Side-chain replacements in an antibody against a Lutibacter DUF4377 protein

A tyrosine on one strand of the target lay where the antibody's two chains met, touched by loops from both in a site rich in acidic side chains. The target was a DUF4377 domain-containing protein from Lutibacter, and the binder was an antibody Fv. All structures and binding effects described here were predicted by computer, and none was measured.

Target sequence: MKALLTFFTIISLAFGKNDQEVFTMKAIFDGFEDDTYFFTDSEDETYYIQEVTAEVTKTYDLKDIKYNGKTFNVTYETQKRIDENNEPYEVFVITKLTLVE

Starting design: VH: QVQLVQSGAEVKKPGSSVKVSCKASGGRFRYSTTSWVRQAPGQGLEWMGGIISNIRKTNYAQKFQGRVTITADESSAYMELSSLRSEDTAVYYCATRGINPRKDNEDYWGQGTLVTVSS VL: DIQMTQSPSTLSASVGDRVTITCRASQNMKKYVAWYQQKPGKAPNLLIYKSHKRQTGVPSRFSGSGSGTEFTLTISSLQPDDLATYYCQQEKLKYTFGQGTKVEVK

The predicted pose of the binder on its target:
């Protein structure tokens, strides 16, 4: 199905200050390199995700090459952090993965 | 609309350092990788390194490891090259690439900064 | 570091010719290769990303293909405005370039 737009759902979870965005997508995992997880959606666009939660890693250790090329339903969010100079920054964090078989 | 504006041309002596700045007017560096790319006269493009702006993680080309330092804040990126030699004479570009298609992160290039290292 | 090797280094072709430029990567890049056009005195312009996706505003005569270690940029009908140097680039966060291919229009 060419030219079919994938509907992206943004769910804002109430974490006090509305600082987080939550995203879901169906995407192919392209691999882990340079501390980054690479995902490709159905529009052939690439997402560079920085982190995966420990809980998700217990089920799917994405550093294992056997997952390269596998399709997942991915849930990820932005999380705010503070660096060593007390400056804010944001990371994309995968909080849920479901393998599509 | 985002433009990348770089600092002006510089003339440096061998052994010194240079720091080139790159400012994102009309936008910010939150969801992109900012790369530094140089081009010596009559030569090809050479990627030196980059920084993922939202997490401030750097990657360097092995050739420049130890001589280049890339930093960034929300609106600006910086590249410092130390122990300059004559072969470092080049135009230095900053350029951005998006890391999330769901975010506002088009690909942009600065105008270039000529750094001349004269013996 | 990943090496990107282009061929040919220079080429000369007539208006209307089909032109093909090849880029080989030292490692499997899947589809993570971009192509840039640079005209004299200008910053490079992105033409193709993810091996085959055309950047907005790029004429349809430009196309890209390939995966793994071999990639091509094709200009289906060379125009005078296509006088430029073309670079491939790996785009897995260490954005190394090929050495470039200078295209001259006869």
């Amino acid at each position: 199905m060419k030219a079919l737009l994938t509907f992206f759902t943004i769910i804002s979870l109430a974490f006090g200050k509305n600082d987080q965005e939550v995203f879901t997508m169906k995407a192919i995992f392209d691999g882990f390199e340079d501390d980054t997880y690479f995902f490709t959606d159905s529009e052939d666009e690439t997402y560079y995700i920085q982190e995966v939660t420990a809980e998700v890693t217990k089920t799917y250790d994405l550093k294992d090459i056997k997952y390269n090329g596998k399709t997942f339903n991915v849930t990820y969010e932005t999380q705010k952090r503070i660096d060593e100079n007390n400056e804010p920054y944001e990371v994309f964090v995968i909080t849920k993965l479901t393998l599509v078989e | 609309q985002v433009q990348l504006v770089q600092s002006g041309a510089e003339v440096k002596k061998p052994g010194s350092s240079v720091k080139v700045s790159c400012k994102a007017s009309g936008g910010r560096f939150r969801y992109s990788t900012t790369s530094w790319v140089r081009q010596a006269p009559g030569q090809g493009l050479e990627w030196m390194g980059g920084i993922i702006s939202n997490i401030r993680k750097t990657n360097y080309a092995q050739k420049f490891q130890g001589r280049v330092t890339i930093t960034a804040d929300e609106s600006s990126a910086y590249m410092e090259l130390s122990s300059l030699r004559s072969e470092d004479t080049a135009v230095y570009y900053c350029a951005t690439r998006g890391i999330n298609p769901r975010k506002d992160n088009e690909d942009y290039w600065g105008q270039g900064t000529l750094v001349t290292v004269s013996s | 570091d990943i090496q990107m090797t282009q061929s040919p280094s220079t080429l000369s072709a007539s208006v209307g010719d089909r032109v093909t430029i090849t880029c080989r990567a030292s490692q499997n890049m899947k589809k993570y290769v971009a192509w840039y056009q640079q005209k004299p005195g200008k910053a490079p312009n992105l033409l193709i990303y993810k091996s085959h996706k055309r950047q907005t505003g790029v004429p349809s005569r430009f196309s890209g293909s390939g995966s793994g270690t071999e990639f091509t940029l094709t200009i289906s009908s060379l125009q005078p405005d296509d006088l430029a140097t073309y670079y491939c680039q790996q785009e897995k966060l260490k954005y190394t370039f090929g050495q470039g291919t200078k295209v001259e229009v006869k």

Numbering is sequential along each chain, and residues without a heavy-chain or light-chain label belong to the target, including that tyrosine, Tyr48. Each step began from the running best, and its replacements were carried forward only where stated.

Step 1 combined heavy-chain p.Lys103Leu with light-chain p.Lys30Glu/p.Tyr32Phe. Heavy-chain Lys103 had paired with Glu21, while light-chain Lys30 grazed Asp30 and light-chain Tyr32 hydrogen-bonded to it. Predicted affinity was lower. The salt bridge and hydrogen bond disappeared, and the new glutamate put negative charge beside Asp30. Any of these could have contributed.

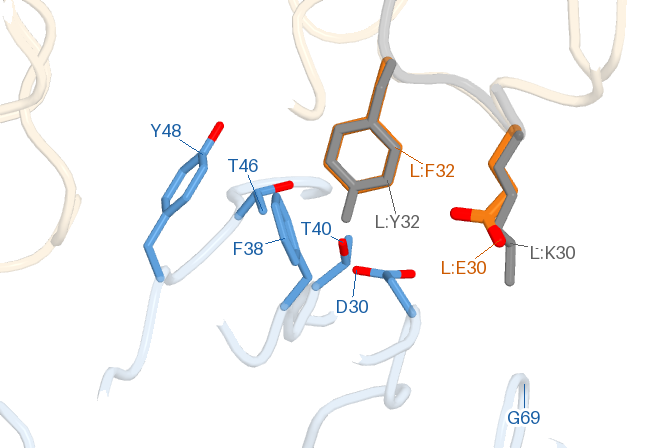
Light-chain p.Lys30Glu/p.Tyr32Phe near Asp30, Phe38 and Thr46, with old side chains gray, new ones orange and target residues blue. In every panel, a dashed line is a polar contact in that particular model; a bond that most other predictions lack is treated as absent in the text.

In step 2, heavy-chain p.Ile55Asn changed a CDR-H2 residue that rested against Gln50 and Val91. Predicted affinity was higher, and the variant became the running best. The asparagine kept only Gln50, but heavy-chain Asn54 gained packing on Gln50 and Glu90, and heavy-chain Arg56 on Tyr89. Removing the branched hydrophobic side chain may have let the loop settle closer.

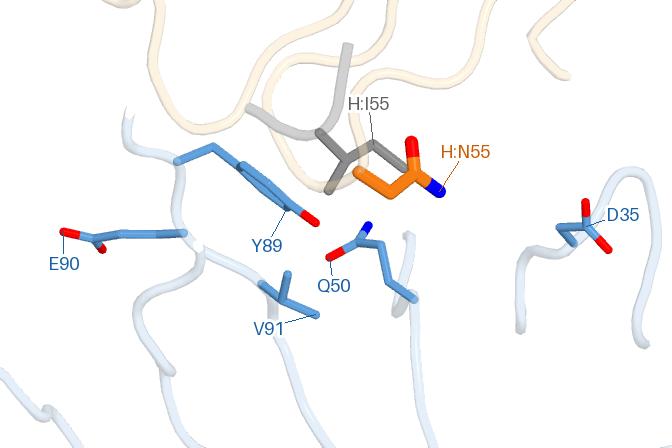
Heavy-chain p.Ile55Asn near Gln50, Tyr89 and Val91.

Step 3 tested heavy-chain p.Asn54Leu, where asparagine touched Gln50, Glu90 and Phe92 and bonded to the Glu90 backbone. Predicted affinity was about the same. Leucine lay against Glu90, Val91 and Phe92 and paired backbone to backbone with Glu90, but lost packing nearby, including that of heavy-chain Arg56 on Tyr89, perhaps offset this.

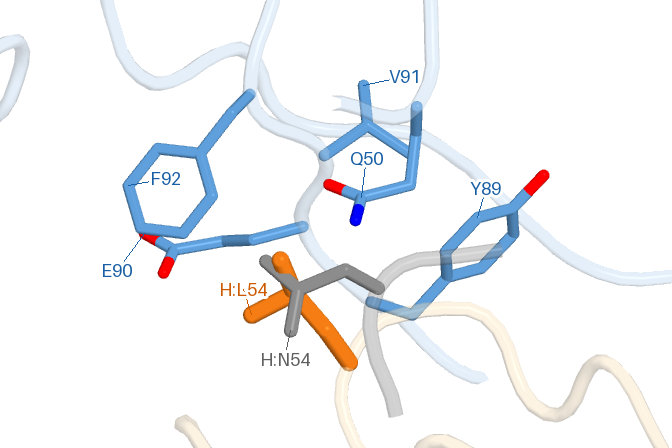
Heavy-chain p.Asn54Leu beside Glu90, Val91 and Phe92.

Step 4 introduced heavy-chain p.Ser53Asp/p.Asn55Asp/p.Ile99Tyr. The serine had grazed Tyr89 and Glu90, and the asparagine touched Gln50. The isoleucine, in CDR-H3, packed against Tyr48 and Phe92 and shared a backbone hydrogen bond with Tyr48. Predicted affinity was far lower. The new tyrosine still touched Tyr48 but lost that bond and Phe92. Its bulk, or two more acids facing an acidic target, could have been responsible.

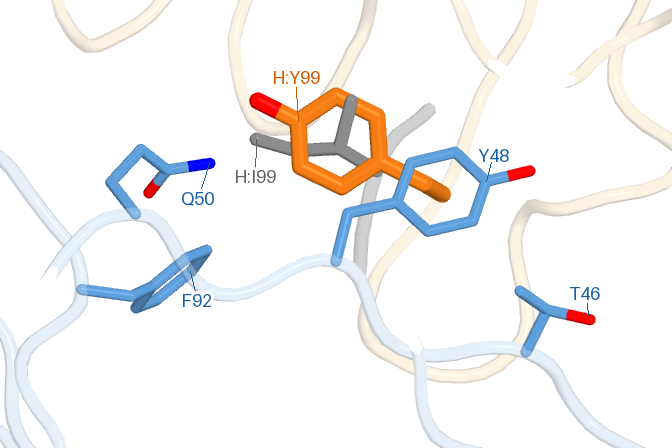
Heavy-chain p.Ile99Tyr near Tyr48 and Phe92.

Step 5 joined heavy-chain p.Arg30Lys/p.Asn54Leu to light-chain p.Lys31Arg. The old arginine scarcely reached Glu90 and the old lysine scarcely reached Asp44, while the asparagine touched Gln50, Glu90 and Phe92. With higher predicted affinity, this variant became the running best. Heavy-chain Lys30 formed a salt bridge with Glu90, light-chain Arg31 formed one with Asp44, and the leucine again covered Glu90 through Phe92. Since leucine alone had been neutral, the gain probably involved the other replacements or their combination with it.

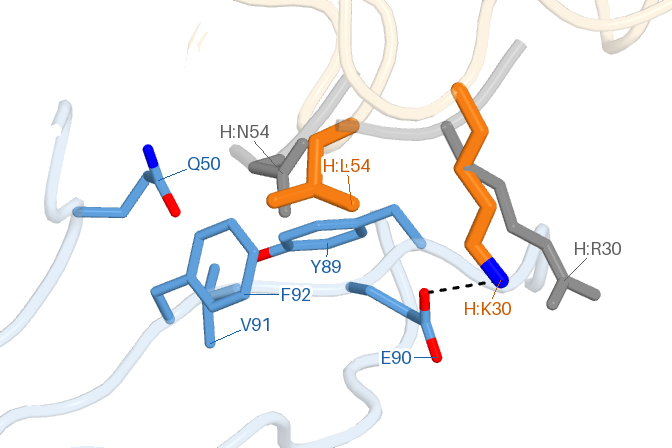
Heavy-chain p.Arg30Lys/p.Asn54Leu near Glu90, Val91 and Phe92.

Step 6 made heavy-chain p.Ile99Leu and light-chain p.Tyr32Phe/p.Gln55Asn. The isoleucine had spanned Tyr48 and Phe92, the tyrosine hydrogen-bonded to Asp30 and Thr40, and the glutamine had no stable contact. The result was a much lower predicted affinity. Leucine missed Phe92, and phenylalanine, lacking a hydroxyl, made neither hydrogen bond. Both losses were plausible causes.

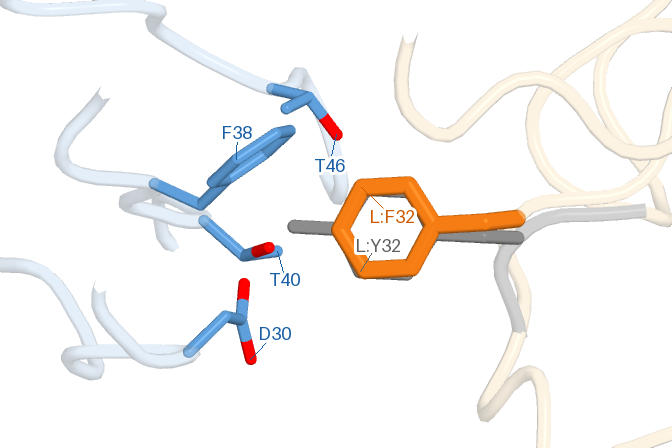
Light-chain p.Tyr32Phe near Asp30, Phe38, Thr40 and Thr46.

Step 7 combined heavy-chain p.Asn100Tyr with light-chain p.His52Asp/p.Leu93Pro. The asparagine had touched Tyr47 and Phe92 and bonded to Tyr76, the histidine bonded to Asp44, and the leucine lay on Phe38 and Tyr48. Predicted affinity was far lower. The binder shifted, with the new tyrosine bonding to Gln50, the aspartate losing Asp44 and the proline losing Tyr48. Crowding, charge repulsion and a stiffer loop may all have played a part.

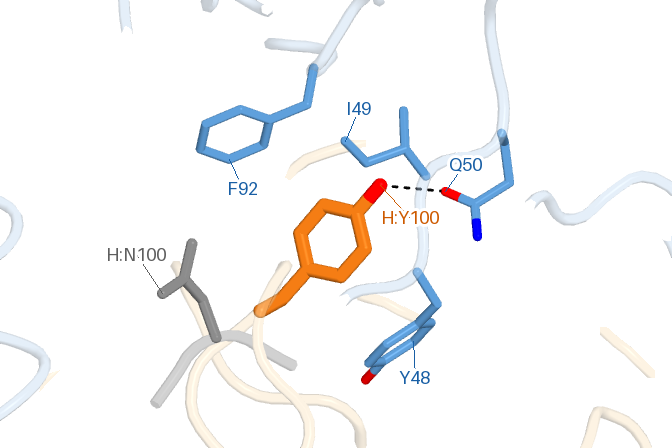
Heavy-chain p.Asn100Tyr near Tyr48, Gln50 and Phe92, with the earlier binder superimposed on the variant's pose.

In step 8, heavy-chain p.Ile99Val removed a single carbon from the side chain spanning Tyr48 and Phe92. Predicted affinity came out lower. Valine kept the packing and backbone bond with Tyr48 but no longer reached Phe92, and heavy-chain Leu54 lost its backbone bond to Glu90. This suggested that touching both rings mattered.

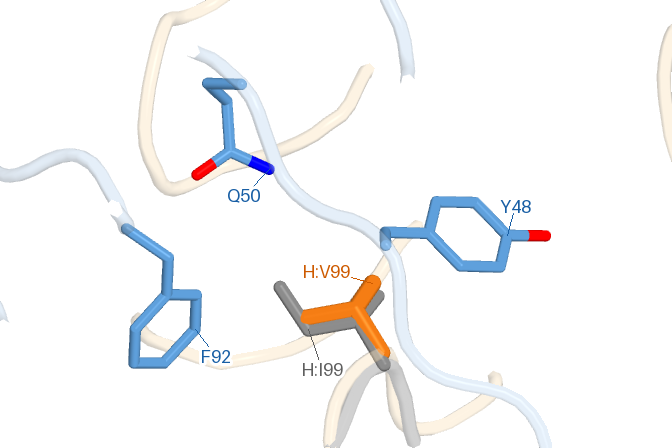
Heavy-chain p.Ile99Val near Tyr48 and Phe92.

Step 9, light-chain p.Tyr32Asp, replaced the CDR-L1 ring that lay on Asp30 and Thr46 and bonded to Asp30 and Thr40. The variant had lower predicted affinity. Aspartate made no lasting contact, probably because it was too short and carried the same charge as Asp30.

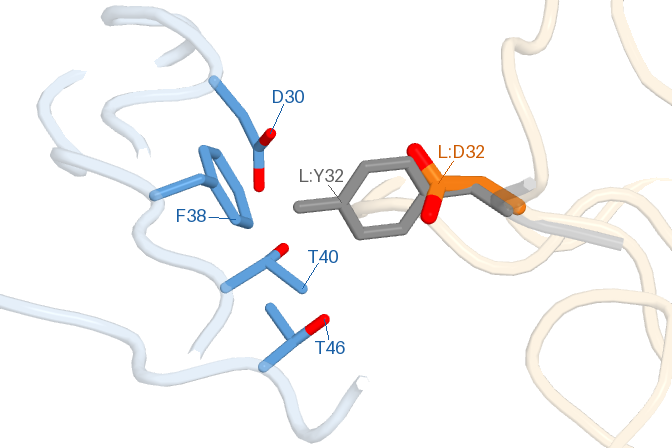
Light-chain p.Tyr32Asp near Asp30, Thr40 and Thr46.

Step 10 brought together heavy-chain p.Ile99Leu/p.Asn100Ile and light-chain p.His52Ser, at residues hydrogen-bonded to Tyr48, Tyr76 and Asp44, respectively. Predicted affinity was lower. This time leucine held both Tyr48 and Phe92. The new isoleucine touched Tyr76 without bonding to it, however, and serine only brushed Asp44, so lost polar contacts may have mattered.

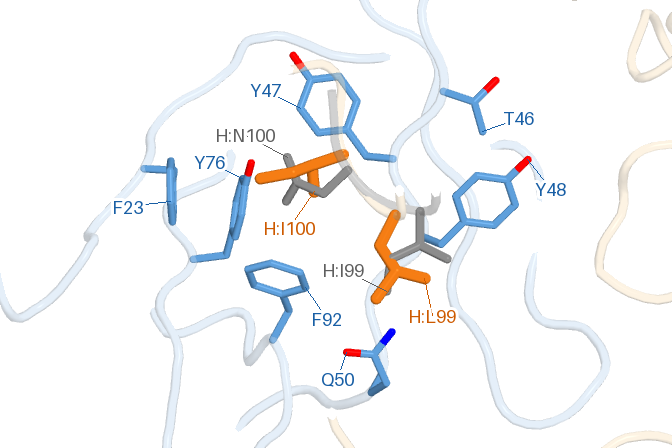
Heavy-chain p.Ile99Leu/p.Asn100Ile near Tyr47, Tyr48, Tyr76 and Phe92.

Step 11 applied light-chain p.Arg31Leu to a salt-bridge partner of Asp44. Predicted affinity hardly moved. Leucine simply rested against Asp44, which implied that this charge pair was dispensable or that packing could replace it.

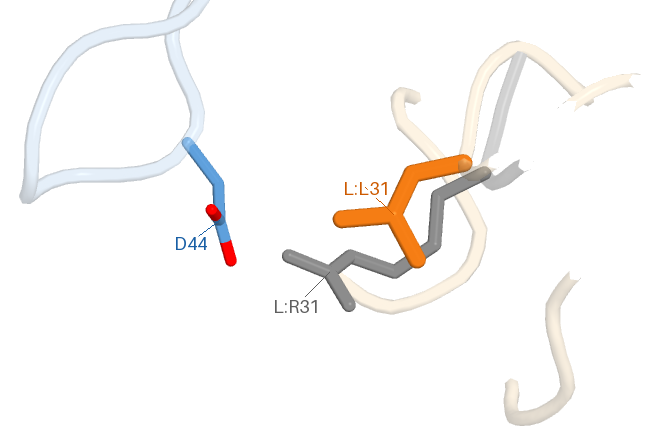
Light-chain p.Arg31Leu beside Asp44.

Step 12 made heavy-chain p.Lys30Asn and light-chain p.Tyr32His/p.Tyr95Ile. The lysine had paired with Glu90, light-chain Tyr32 bonded to Asp30 and Thr40, and light-chain Tyr95 bonded to Tyr48. Lower predicted affinity followed. Histidine touched only Thr46, and the other two new residues lost steady contact. The cost probably came from these missing polar interactions, in unknown shares.

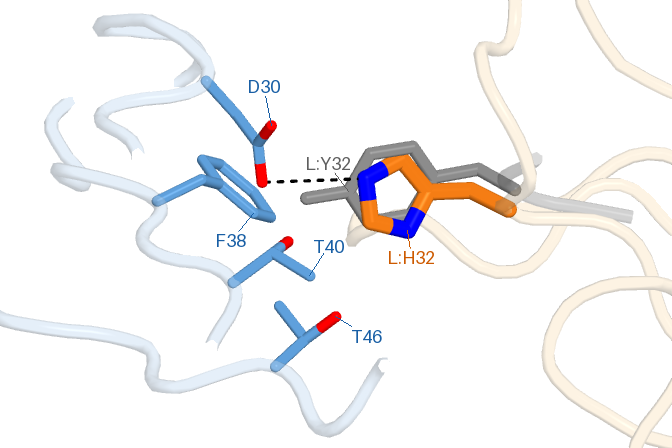
Light-chain p.Tyr32His near Asp30, Thr40 and Thr46.

Step 13, light-chain p.Arg31Asn, returned to the arginine paired with Asp44. Predicted affinity was essentially unchanged. Asparagine hydrogen-bonded to Asp44, a further sign that this position did not need a positive charge.

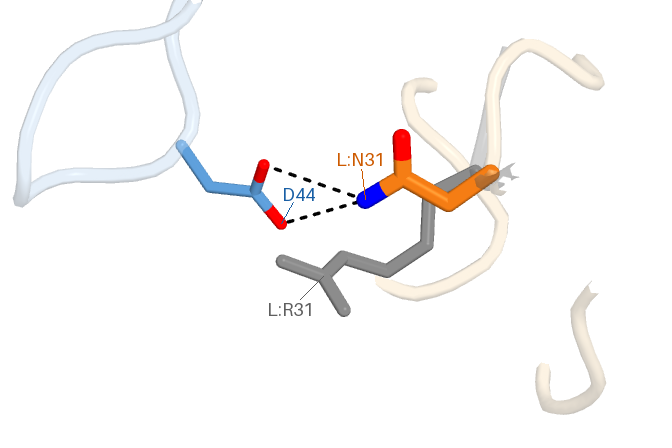
Light-chain p.Arg31Asn beside Asp44.

In step 14, light-chain p.Glu91Gln neutralized a CDR-L3 residue that just grazed Tyr48. Predicted affinity stayed about level. Glutamine made the same marginal contact, so the charge removed was probably too far from the target's acids to matter.

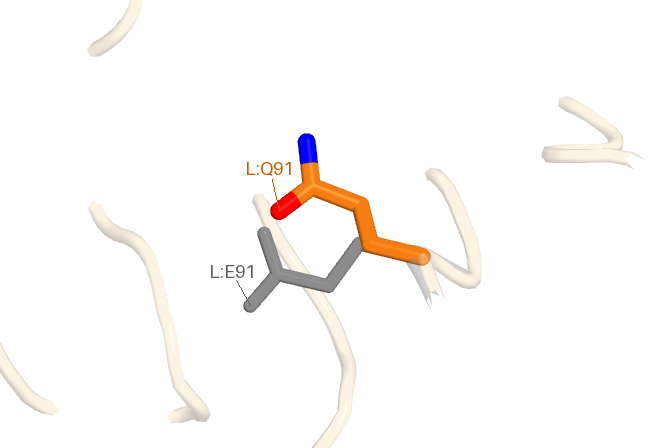
Light-chain p.Glu91Gln, with no target residue near enough to draw.

Step 15 tested light-chain p.Lys92His. The lysine had formed a salt bridge with Glu33, lain on Phe38, and hydrogen-bonded to Tyr48 and the Asp30 backbone. Predicted affinity was lower. Histidine kept only Phe38, and light-chain Lys30 lost its salt bridge with Asp30. A short, mostly uncharged ring apparently could not match lysine's reach and charge.

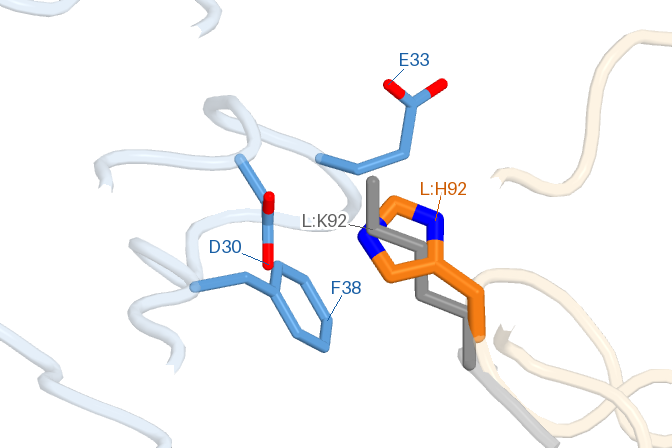
Light-chain p.Lys92His near Asp30, Glu33 and Phe38.

Step 16, heavy-chain p.Leu54Arg, changed the residue lying along Glu90, Val91 and Phe92. Predicted affinity was far lower. No reliable pose emerged, so contacts could not explain the result. One possibility was that a long, charged side chain did not fit this partly hydrophobic patch.

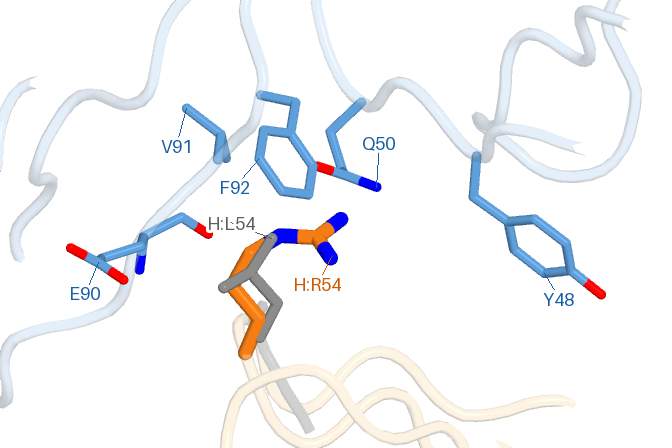
Heavy-chain p.Leu54Arg superimposed on the earlier design's pose, near Glu90, Val91 and Phe92.

Step 17 made heavy-chain p.Asn55Asp, where asparagine now touched Tyr89. There was little change in predicted affinity. Aspartate kept that contact, and its tolerance here pointed toward the other two replacements as the trouble in step 4, although the surrounding sequence had since changed.

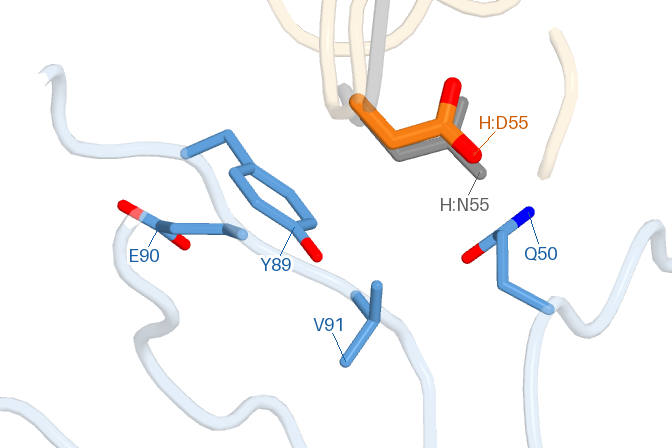
Heavy-chain p.Asn55Asp near Gln50 and Tyr89.

Step 18 combined heavy-chain p.Ile99Leu/p.Pro101Leu with light-chain p.Lys30Arg. The isoleucine had spanned Tyr48 and Phe92, the proline lay on Glu45 and Tyr47, and the lysine paired with Asp30. Predicted affinity was lower. Arginine preserved the salt bridge, but heavy-chain Leu99 lost Phe92 and the backbone bond to Tyr48, and heavy-chain Leu101 merely brushed Phe23. Neighboring bonds to Tyr76, Thr24 and Glu21 also vanished, suggesting that CDR-H3 had changed shape.

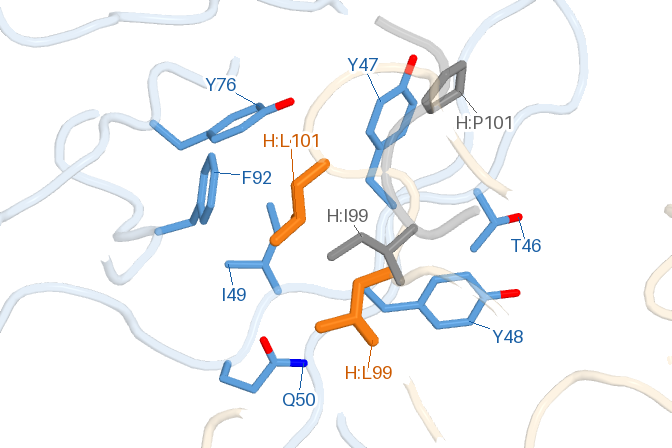
Heavy-chain p.Ile99Leu/p.Pro101Leu near Tyr47, Tyr48, Tyr76 and Phe92.

The best design overall came from step 5 and carried heavy-chain p.Arg30Lys/p.Asn54Leu/p.Ile55Asn and light-chain p.Lys31Arg. Its predicted affinity was far higher than that of the starting design, and its interface was modelled with confidence.

Final design: VH: QVQLVQSGAEVKKPGSSVKVSCKASGGRFKYSTTSWVRQAPGQGLEWMGGIISLNRKTNYAQKFQGRVTITADESSAYMELSSLRSEDTAVYYCATRGINPRKDNEDYWGQGTLVTVSS VL: DIQMTQSPSTLSASVGDRVTITCRASQNMKRYVAWYQQKPGKAPNLLIYKSHKRQTGVPSRFSGSGSGTEFTLTISSLQPDDLATYYCQQEKLKYTFGQGTKVEVK

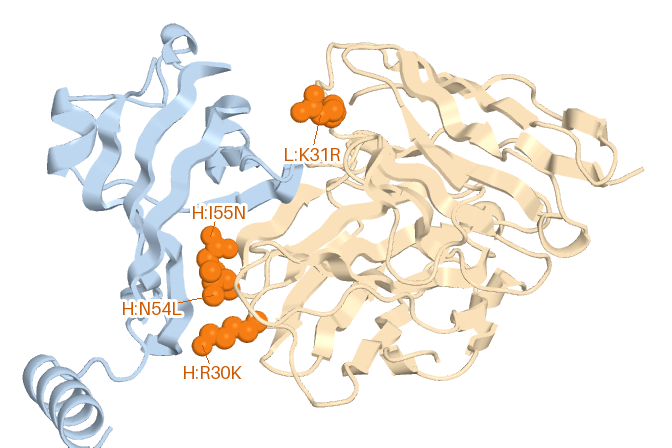
The final complex, with the target pale blue, the binder pale orange and side chains that differ from the start as orange spheres.

The predictions favored a binder that fitted the target's aromatic residues closely and met the surrounding acids with basic or hydrogen-bonding side chains. Single replacements gave the clearest support to four residues: heavy-chain Ile99 spanning Tyr48 and Phe92, an uncharged heavy-chain Leu54 along Glu90 through Phe92, light-chain Tyr32 offering a ring and hydroxyl to Asp30 and Thr40, and light-chain Lys92 reaching Glu33. Combined replacements gave weaker support to heavy-chain Lys30 at Glu90, heavy-chain Asn100 at Tyr76, heavy-chain Pro101 at Tyr47 and light-chain His52 at Asp44. A small polar residue suited heavy-chain position 55, while light-chain positions 31 and 91 tolerated the single replacements tried.

The predictions disfavored shortening or reshaping heavy-chain Ile99, putting arginine at heavy-chain position 54, placing acids beside Asp30, and giving up the polar contacts of light-chain Tyr32 and light-chain Lys92. Even on this acidic target, positive charge appeared useful only where the side chain had room and a partner within reach.